# A minibinder against a helix and strand of an asparaginase domain

A phenylalanine stands out among the glycines and alanines of one helix in the target, an asparaginase domain-containing protein from Actinomycetes. This helix and the neighbouring strands and loops form the site considered here.

Target sequence: ELTEALNAVTNDQVLITHGTDTMPDTARYLVEHADLGDKVVVLTGAMQPAVMARSDAGFNLGAAIAALNLLEPGVYISMSGRIFPAESVRKDRSRGIFEG

Starting minibinder, 94 residues: NNIYWIMQSGFEEEVKRLQGIGEFLAEHKDEVFKKYKKLKTAKERLKFIKKLGKKLAKLFVKKMGSDLYDEEEVAEIKAMFIIALLNTGKIRFN

Backbone model:
């Protein structure tokens, strides 16, 4: 289970690649239930990985890696060049974007 | 590098290619924060973030494969890194 894996690691930085529809729910669950300590946890994924010549997966991974090194401890979603604290993020499925 | 990767969705090849970005930042993050904290104005901070974002974008393109992206796509990558860093700065440096 993701919470158990997160609790077990001693790493300060955790990157989670995750499906986008439930990513906000997962991020909030981790805030509420994981024993994070001083970890920076960033979730990211791709909105349209198979459709475009330049997939947003690479962008989102690169931005998430940068964020992991610069953010204070906490859980975040990094998507489309935006970074959202887990506590306030949601996905607007009618527009396919994250808000918070 | 000390990033732990949990793969709930398949990006193994992209993750492998991008490990060097994490290593670069982990190696230099104290210097980055030290320089950023000394800057007094929003203009200076923006200039610093743009410079760092462009460096990260060049490393990203190199790690992913320079032949995958045309000039317009590279410009978009630069903008995306700058925006991501600005958002990080708003959370961490406010």
């Amino acid at each position: 289970e993701l919470t158990e894996a997160l609790n077990a690691v001693t790493n300060d930085q955790v990157l989670i690649t995750h499906g986008t529809d439930t990513m906000p729910d997962t991020a909030r669950y981790l805030v509420e239930h994981a024993d994070l300590g001083d970890k920076v946890v960033v979730l990211t994924g791709a909105m349209q990985p198979a459709v475009m010549a330049r997939s947003d997966a690479g962008f989102n991974l690169g931005a998430a890696i940068a964020a992991l090194n610069l953010l204070e401890p906490g859980v975040y979603i990094s998507m489309s060049g935006r970074i959202f604290p887990a506590e306030s993020v949601r996905k607007d499925r009618s527009r396919g974007i994250f808000e918070g | 590098n000390n990033i732990y990767w949990i793969m709930q969705s398949g990006f193994e090849e992209e993750v492998k290619r991008l490990q060097g970005i994490g290593e670069f930042l982990a190696e230099h993050k104290d210097e980055v924060f030290k320089k950023y904290k000394k800057l007094k104005t929003a203009k200076e901070r923006l200039k610093f973030i743009k410079k760092l974002g462009k460096k990260l974008a060049k490393l990203f393109v190199k790690k992913m494969g320079s032949d995958l992206y045309d000039e317009e796509e590279v410009a978009e990558i630069k903008a995306m890194f700058i925006i991501a860093l600005l958002n990080t700065g708003k959370i961490r440096f406010n």

All structures are computed, and calculation rather than experiment decides whether a mutation strengthens binding, weakens it or leaves it alone. Each trial is made from, and compared with, the best design so far, called the parent.

## The binder's helices and an adjoining loop

Trial 1 changes Lys29 to Glu in the binder's second helix, and predicted affinity falls. The mutation reverses a charge, but neither the starting design nor the variant can be placed reliably on the target, so no contact explains the loss.

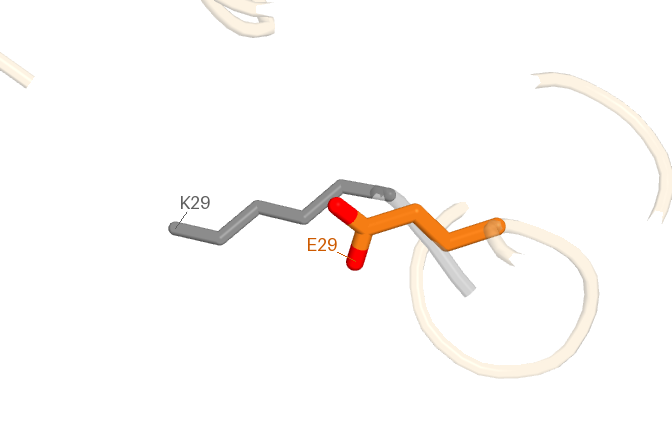
Lys29 to Glu, with the parent laid onto the new pose, the old side chain gray and the new one orange; target residues, blue in other close-ups, are too distant to be drawn. Each close-up shows one of several predicted models, with close polar atoms joined by dashes; only those that persist from model to model count as bonds in the text.

In trial 2, Phe11 to Tyr in a binder loop, predicted affinity also falls. The ring gains a hydroxyl group, whose role is unclear because the binding mode remains uncertain.

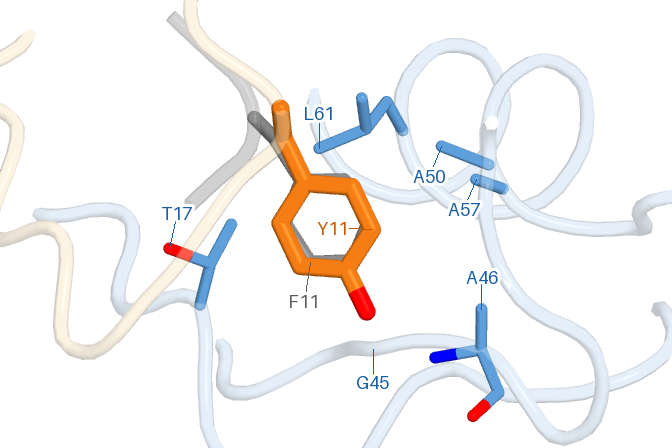
Phe11 to Tyr, with target Thr17, Ala46, Ala50, Ala57 and Leu61.

Trial 3, Leu56 to Glu in the binder's third helix, leaves predicted affinity about the same. The glutamate finds no consistent partner on the target, and the parent is kept.

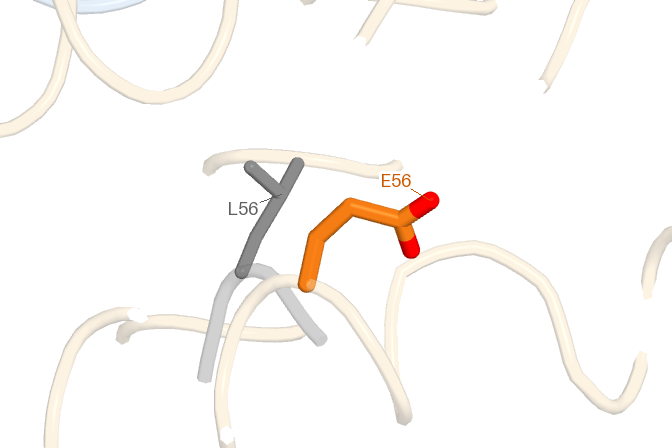
Leu56 to Glu, with the parent laid onto the new pose and no target residue near enough to draw.

Trial 4 changes Leu85 to Gln in the binder's fourth helix; predicted affinity falls. A polar amide may replace useful hydrophobic surface, although there is no dependable pose to confirm this.

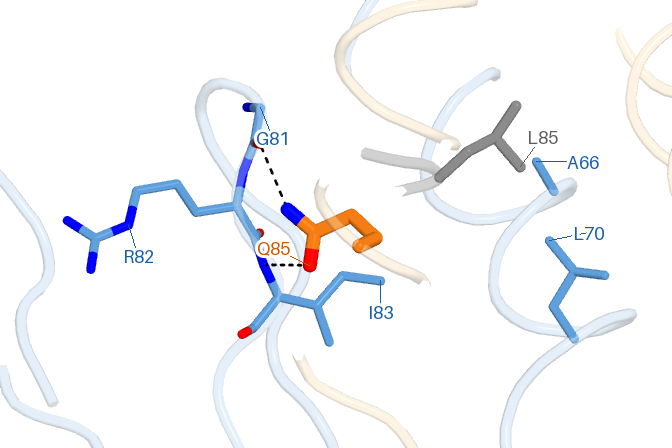
Leu85 to Gln, with target Ala66, Leu70, Gly81, Arg82 and Ile83.

With Leu25 to Pro in trial 5, predicted affinity falls. Proline lacks a backbone amide hydrogen and may disturb the binder's second helix, but the contacts are unresolved.

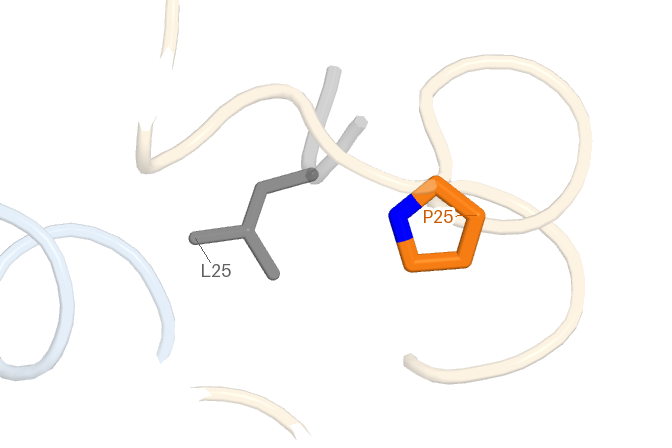
Leu25 to Pro, with the parent laid onto the new pose and no target residue within drawing range.

Trial 6 changes Phe33 to Gly in the same helix, and predicted affinity again falls. Glycine removes the ring and loosens the backbone, which could weaken the fold. The placement on the target is still uncertain.

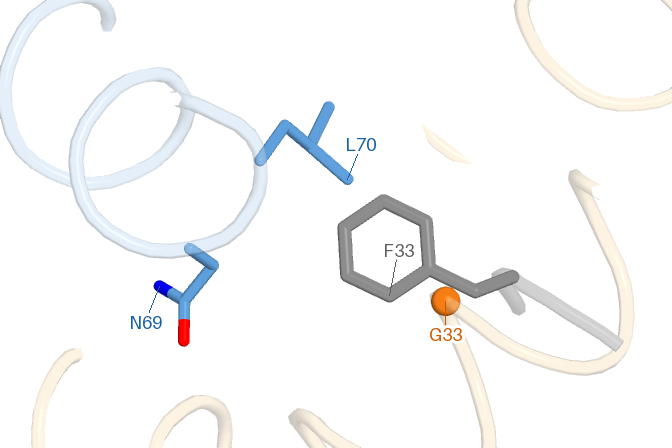
Phe33 to Gly, with target Asn69 and Leu70.

In trial 7, Ile77 to Tyr in the binder's fourth helix, predicted affinity falls. A branched aliphatic group becomes a larger aromatic one, but without a settled pose the cause cannot be traced.

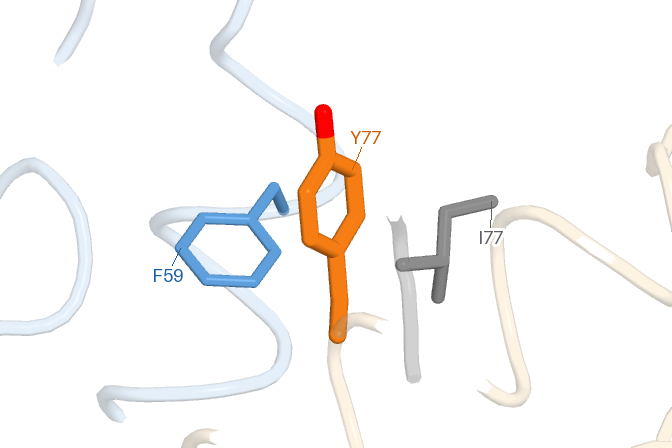
Ile77 to Tyr, with target Phe59.

Trial 8 changes Arg92 to Leu near the end of that helix, and predicted affinity rises. The binder now takes a defined position, with Leu92 resting against target Glu72. Arginine might seem the natural partner for glutamate, yet a shorter, nonpolar side chain apparently suits this spot better, perhaps by meeting the glutamate's methylene groups. Leu92 is carried forward.

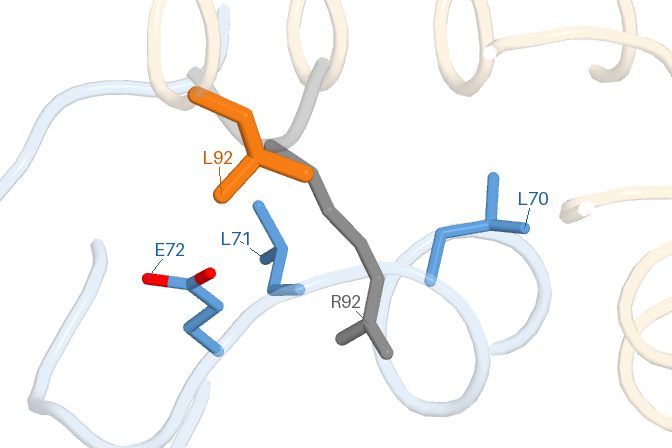
Arg92 to Leu, with target Leu70, Leu71 and Glu72.

## The strand edge

Trial 9 combines Ile3 to Thr in the binder's N-terminal loop with Trp5 to Ala in its strand, and predicted affinity rises. In the parent, Ile3 lies against target Gln13, Ile65 and Leu68, and Trp5 against target Leu15. Afterwards, Thr3 only grazes target Asn11 and Gln13. Ala5 sits against target Val9, Asn11 and Val14 and forms backbone-to-backbone hydrogen bonds with target Gln13 and Leu15.

Binder Tyr4 leaves target Val9 and Asn11 for the patch that Ile3 vacates, and binder Asn1 loses its hydrogen bond to target Asp12. The pattern suggests a shift in register that lets the strands pair. Neither mutation can be credited alone, and both pass into the new parent.

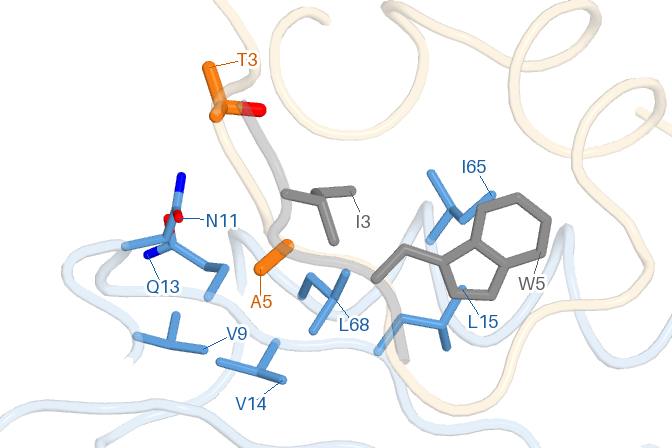
Ile3 to Thr and Trp5 to Ala, with target Val9, Asn11, Gln13, Val14, Leu15, Ile65 and Leu68.

Trial 10 changes the neighbouring binder residues, Tyr4 to Arg and Ile6 to Met, and predicted affinity falls sharply. The parent's Tyr4 covers target Gln13, Ile65 and Leu68, while Ile6 just brushes target Leu15. The variant has no reliable binding mode. A charge on a largely hydrophobic patch could be responsible, as could the loss of a strand-favoring isoleucine.

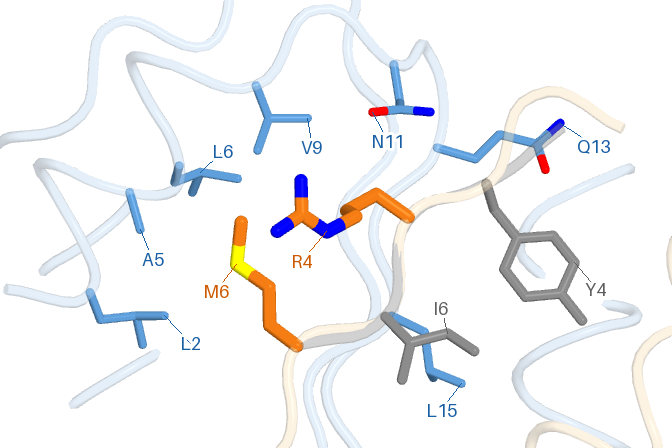
Tyr4 to Arg and Ile6 to Met, with target Leu2, Ala5, Leu6, Val9, Asn11, Gln13 and Leu15.

## The face of the target helix

In trial 11, Leu18 to Phe in the binder's first helix, predicted affinity rises. Leucine contacts target Ile65, whereas phenylalanine lies over target Gly62, and binder Glu14 gains contact with target Gly58. Glycines leave the helix backbone exposed, and a flat ring plausibly covers this shallow surface better. Phe18 is retained.

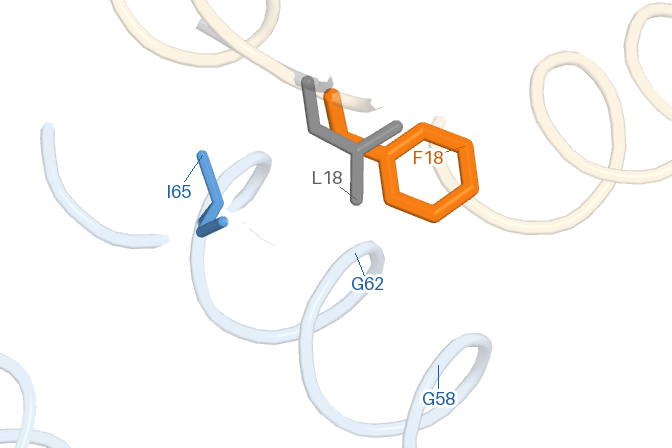
Leu18 to Phe, with target Gly58, Gly62 and Ile65.

Trial 12 changes Met80 to Ala in the binder's fourth helix, and predicted affinity rises again. Methionine spans target Phe59, Gly62 and Ala63; alanine meets only Gly62. Elsewhere, binder Phe11 gains target Ala46 and binder Phe18 gains target Gly58 and Leu61, while binder Glu14 and Ile83 lose target Gly58 and Phe59, respectively. The smaller side chain may let the binder settle so that its aromatic rings fit better. Ala80 joins the parent.

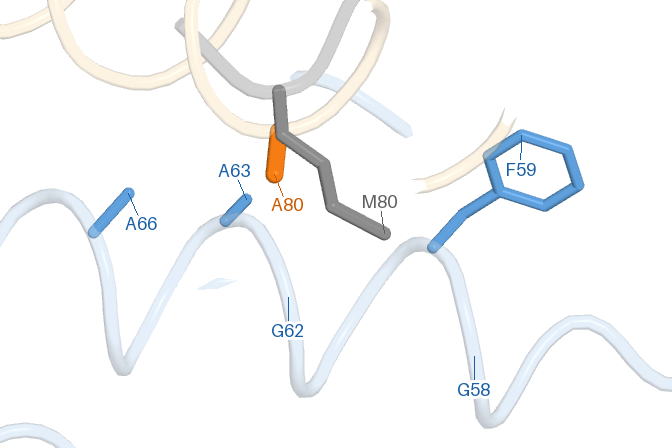
Met80 to Ala, with target Gly58, Phe59, Gly62, Ala63 and Ala66.

With Gly22 to Leu in trial 13, predicted affinity falls steeply. This glycine, in the binder's second helix, lightly touches target Ile65, Ala66 and Asn69, and the leucine variant cannot be placed with confidence. There is probably too little room between the helices for a bulky side chain.

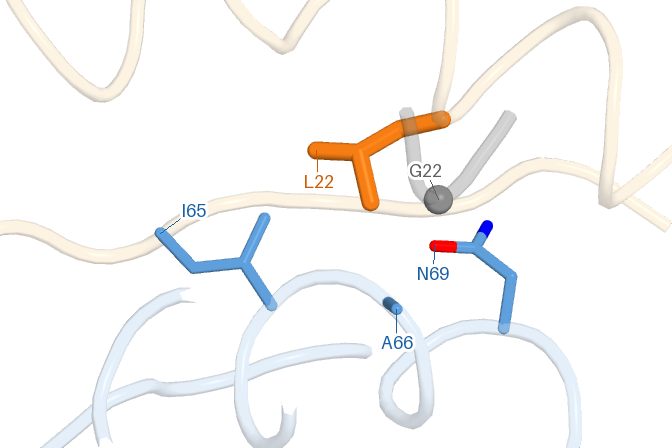
Gly22 to Leu, with the variant laid onto the parent's pose beside target Ile65, Ala66 and Asn69.

## Hydrophobic contacts across the site

Trial 14 pairs Glu76 to Ile with Ile91 to Leu, both in the binder's fourth helix, and predicted affinity is essentially unchanged. Glu76 lies against target Gly58 and Phe59, which Ile76 scarcely reaches. Leu91 keeps target Tyr76 and Pro85 but loses target Ile83.

Binder Phe81 and Ile83 gain target Ala66 and Phe59, respectively, while binder Phe18 and Thr88 lose target Leu61 and Leu71. These shifts may offset one another. Neither mutation is kept.

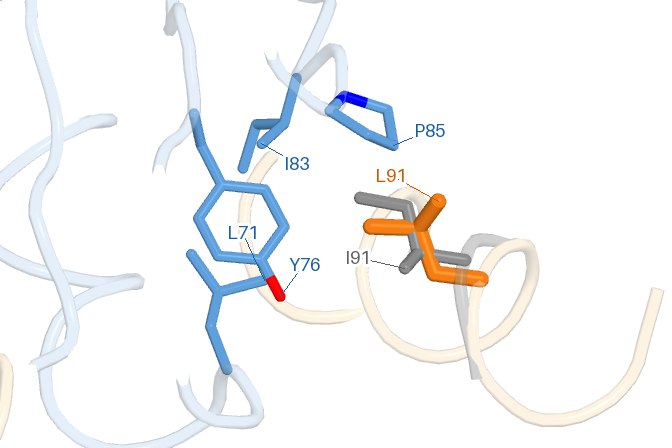
Ile91 to Leu, with target Leu71, Tyr76, Ile83 and Pro85.

In trial 15, Met7 to Leu in the binder's strand, predicted affinity holds roughly steady. Both side chains nestle among target Leu2, Ala5, Leu6, Val14 and Ile16, and the backbone hydrogen bonds to target Leu15 and Thr17 persist. Leucine also reaches target Val9, without evident benefit. The pocket seems to accept either residue, and Met7 stays.

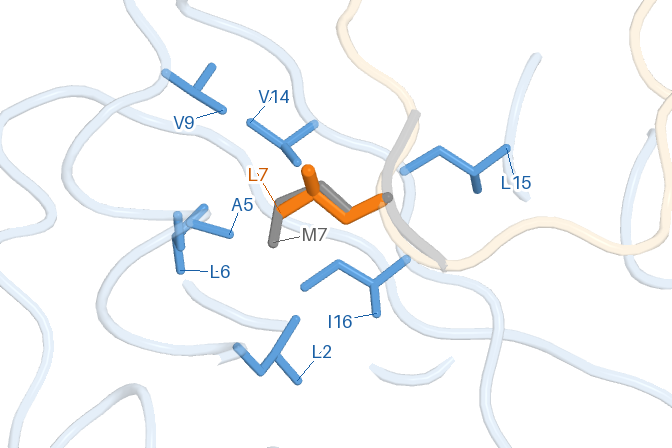
Met7 to Leu, with target Leu2, Ala5, Leu6, Val9, Val14, Leu15 and Ile16.

Trial 16, Ile21 to Leu in the binder's second helix, makes little difference to predicted affinity. Leucine preserves contact with target Gly62 and Ala66 but gives up target Ile65. Binder Gln8 gains target Ile16, and binder Phe81 gains target Ala66. The exact branching appears unimportant here, and the parent is unchanged.

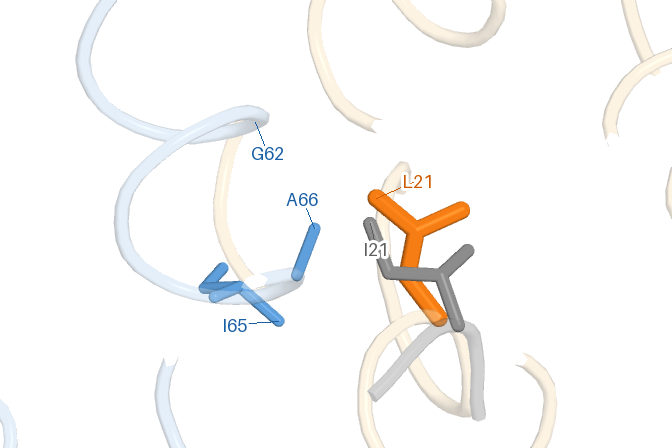
Ile21 to Leu, with target Gly62, Ile65 and Ala66.

## Along the binder's fourth helix

Trial 17 changes Ile91 to Tyr, and predicted affinity falls. Isoleucine fits among target Tyr76, Ile83 and Pro85. Tyrosine instead contacts target Leu71, and binder Leu92 loses target Glu72. The ring is probably too large for a spot that isoleucine and leucine can both occupy.

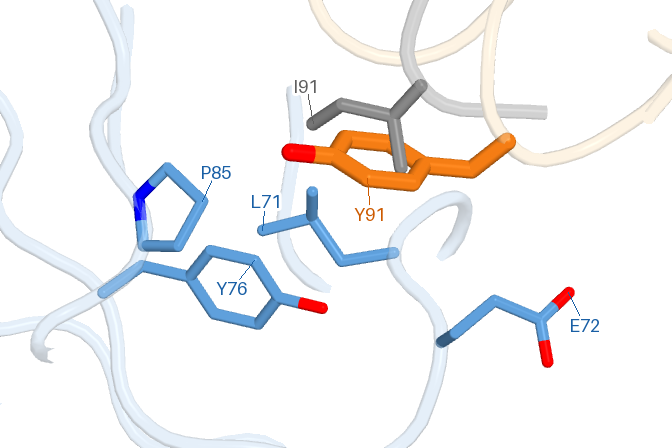
Ile91 to Tyr, with the parent laid onto the new pose beside target Leu71, Glu72, Tyr76 and Pro85.

Ala84 to Leu, in trial 18, brings a large fall in predicted affinity. The parent's methyl group lies directly against target Ala66 and Ala67, and with leucine the complex is no longer well defined. Alanines facing one another allow a close approach that the longer side chain likely prevents.

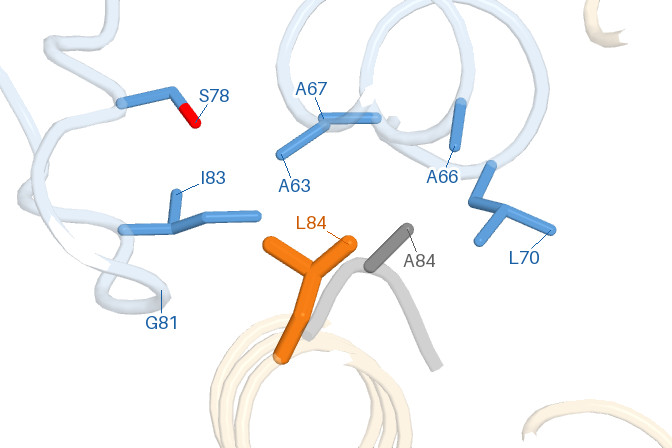
Ala84 to Leu, with target Ala63, Ala66, Ala67, Leu70, Gly81 and Ile83.

Trial 19 changes Ala80 to His, and predicted affinity falls. Alanine touches only target Gly62, whereas histidine also reaches target Phe59 and Ala63 and hydrogen-bonds to the Ala63 backbone. Binder Ile83 regains target Phe59, but binder Phe18, Ile21 and Glu76 lose target Leu61, Gly62 and Gly58, respectively. Like methionine, histidine seems to add local contact at the expense of the surrounding fit, and Ala80 stays.

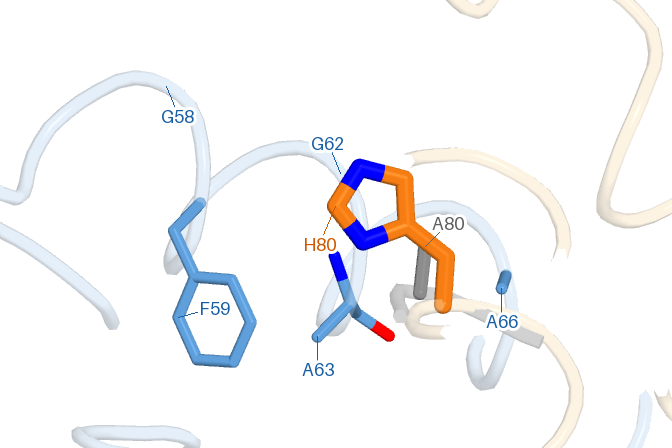
Ala80 to His, with target Gly58, Phe59, Gly62, Ala63 and Ala66.

## The assembled interface

The best design comes from trial 12. It carries Ile3 to Thr, Trp5 to Ala, Leu18 to Phe, Met80 to Ala and Arg92 to Leu. Its predicted affinity is far above that of the start, and its interface is modelled with confidence.

Final sequence: NNTYAIMQSGFEEEVKRFQGIGEFLAEHKDEVFKKYKKLKTAKERLKFIKKLGKKLAKLFVKKMGSDLYDEEEVAEIKAAFIIALLNTGKILFN

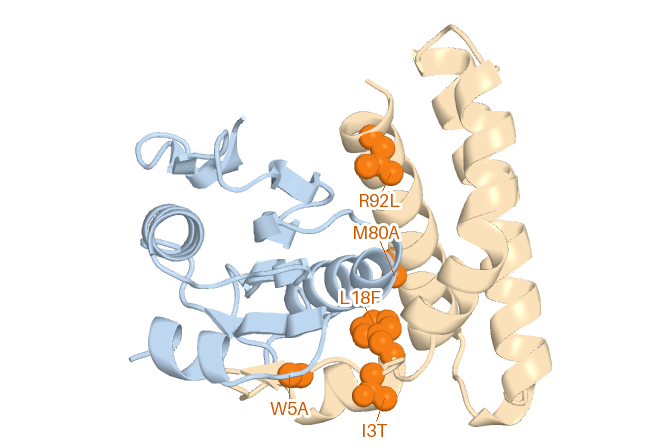
The final complex, with the target pale blue, the binder pale orange and side chains that differ from the start shown as orange spheres.

The predictions favor a binder that pairs with the target's strand while fitting closely around its helix. Binder Ala5 and Met7 supply backbone hydrogen bonds along target Gln13, Leu15 and Thr17. The preferred arrangement has small residues at binder positions 3 and 5, tested only together, with Tyr4 covering target Ile65 and Leu68. Either methionine or leucine suits position 7.

Over the target helix, the models favor an aromatic ring at binder position 18 and isoleucine or leucine at 21, with binder Phe11 nearby against target Ala46, Ala57 and Leu61. Where the helices come closest, they favor small binder residues: Gly22, Ala80 opposite target Gly62, and Ala84 opposite target Ala66 and Ala67. Farther along, binder Asn87 hydrogen-bonds to the backbone of target Gly81 and Ile83, although it is never varied, and aliphatic side chains suit binder positions 91 and 92.

The predictions argue against bulk at binder positions 22, 80 and 84, tyrosine at 91, and the combination of Arg4 with Met6. On this glycine- and alanine-rich surface, they favor a close overall fit above extra contacts from any one side chain.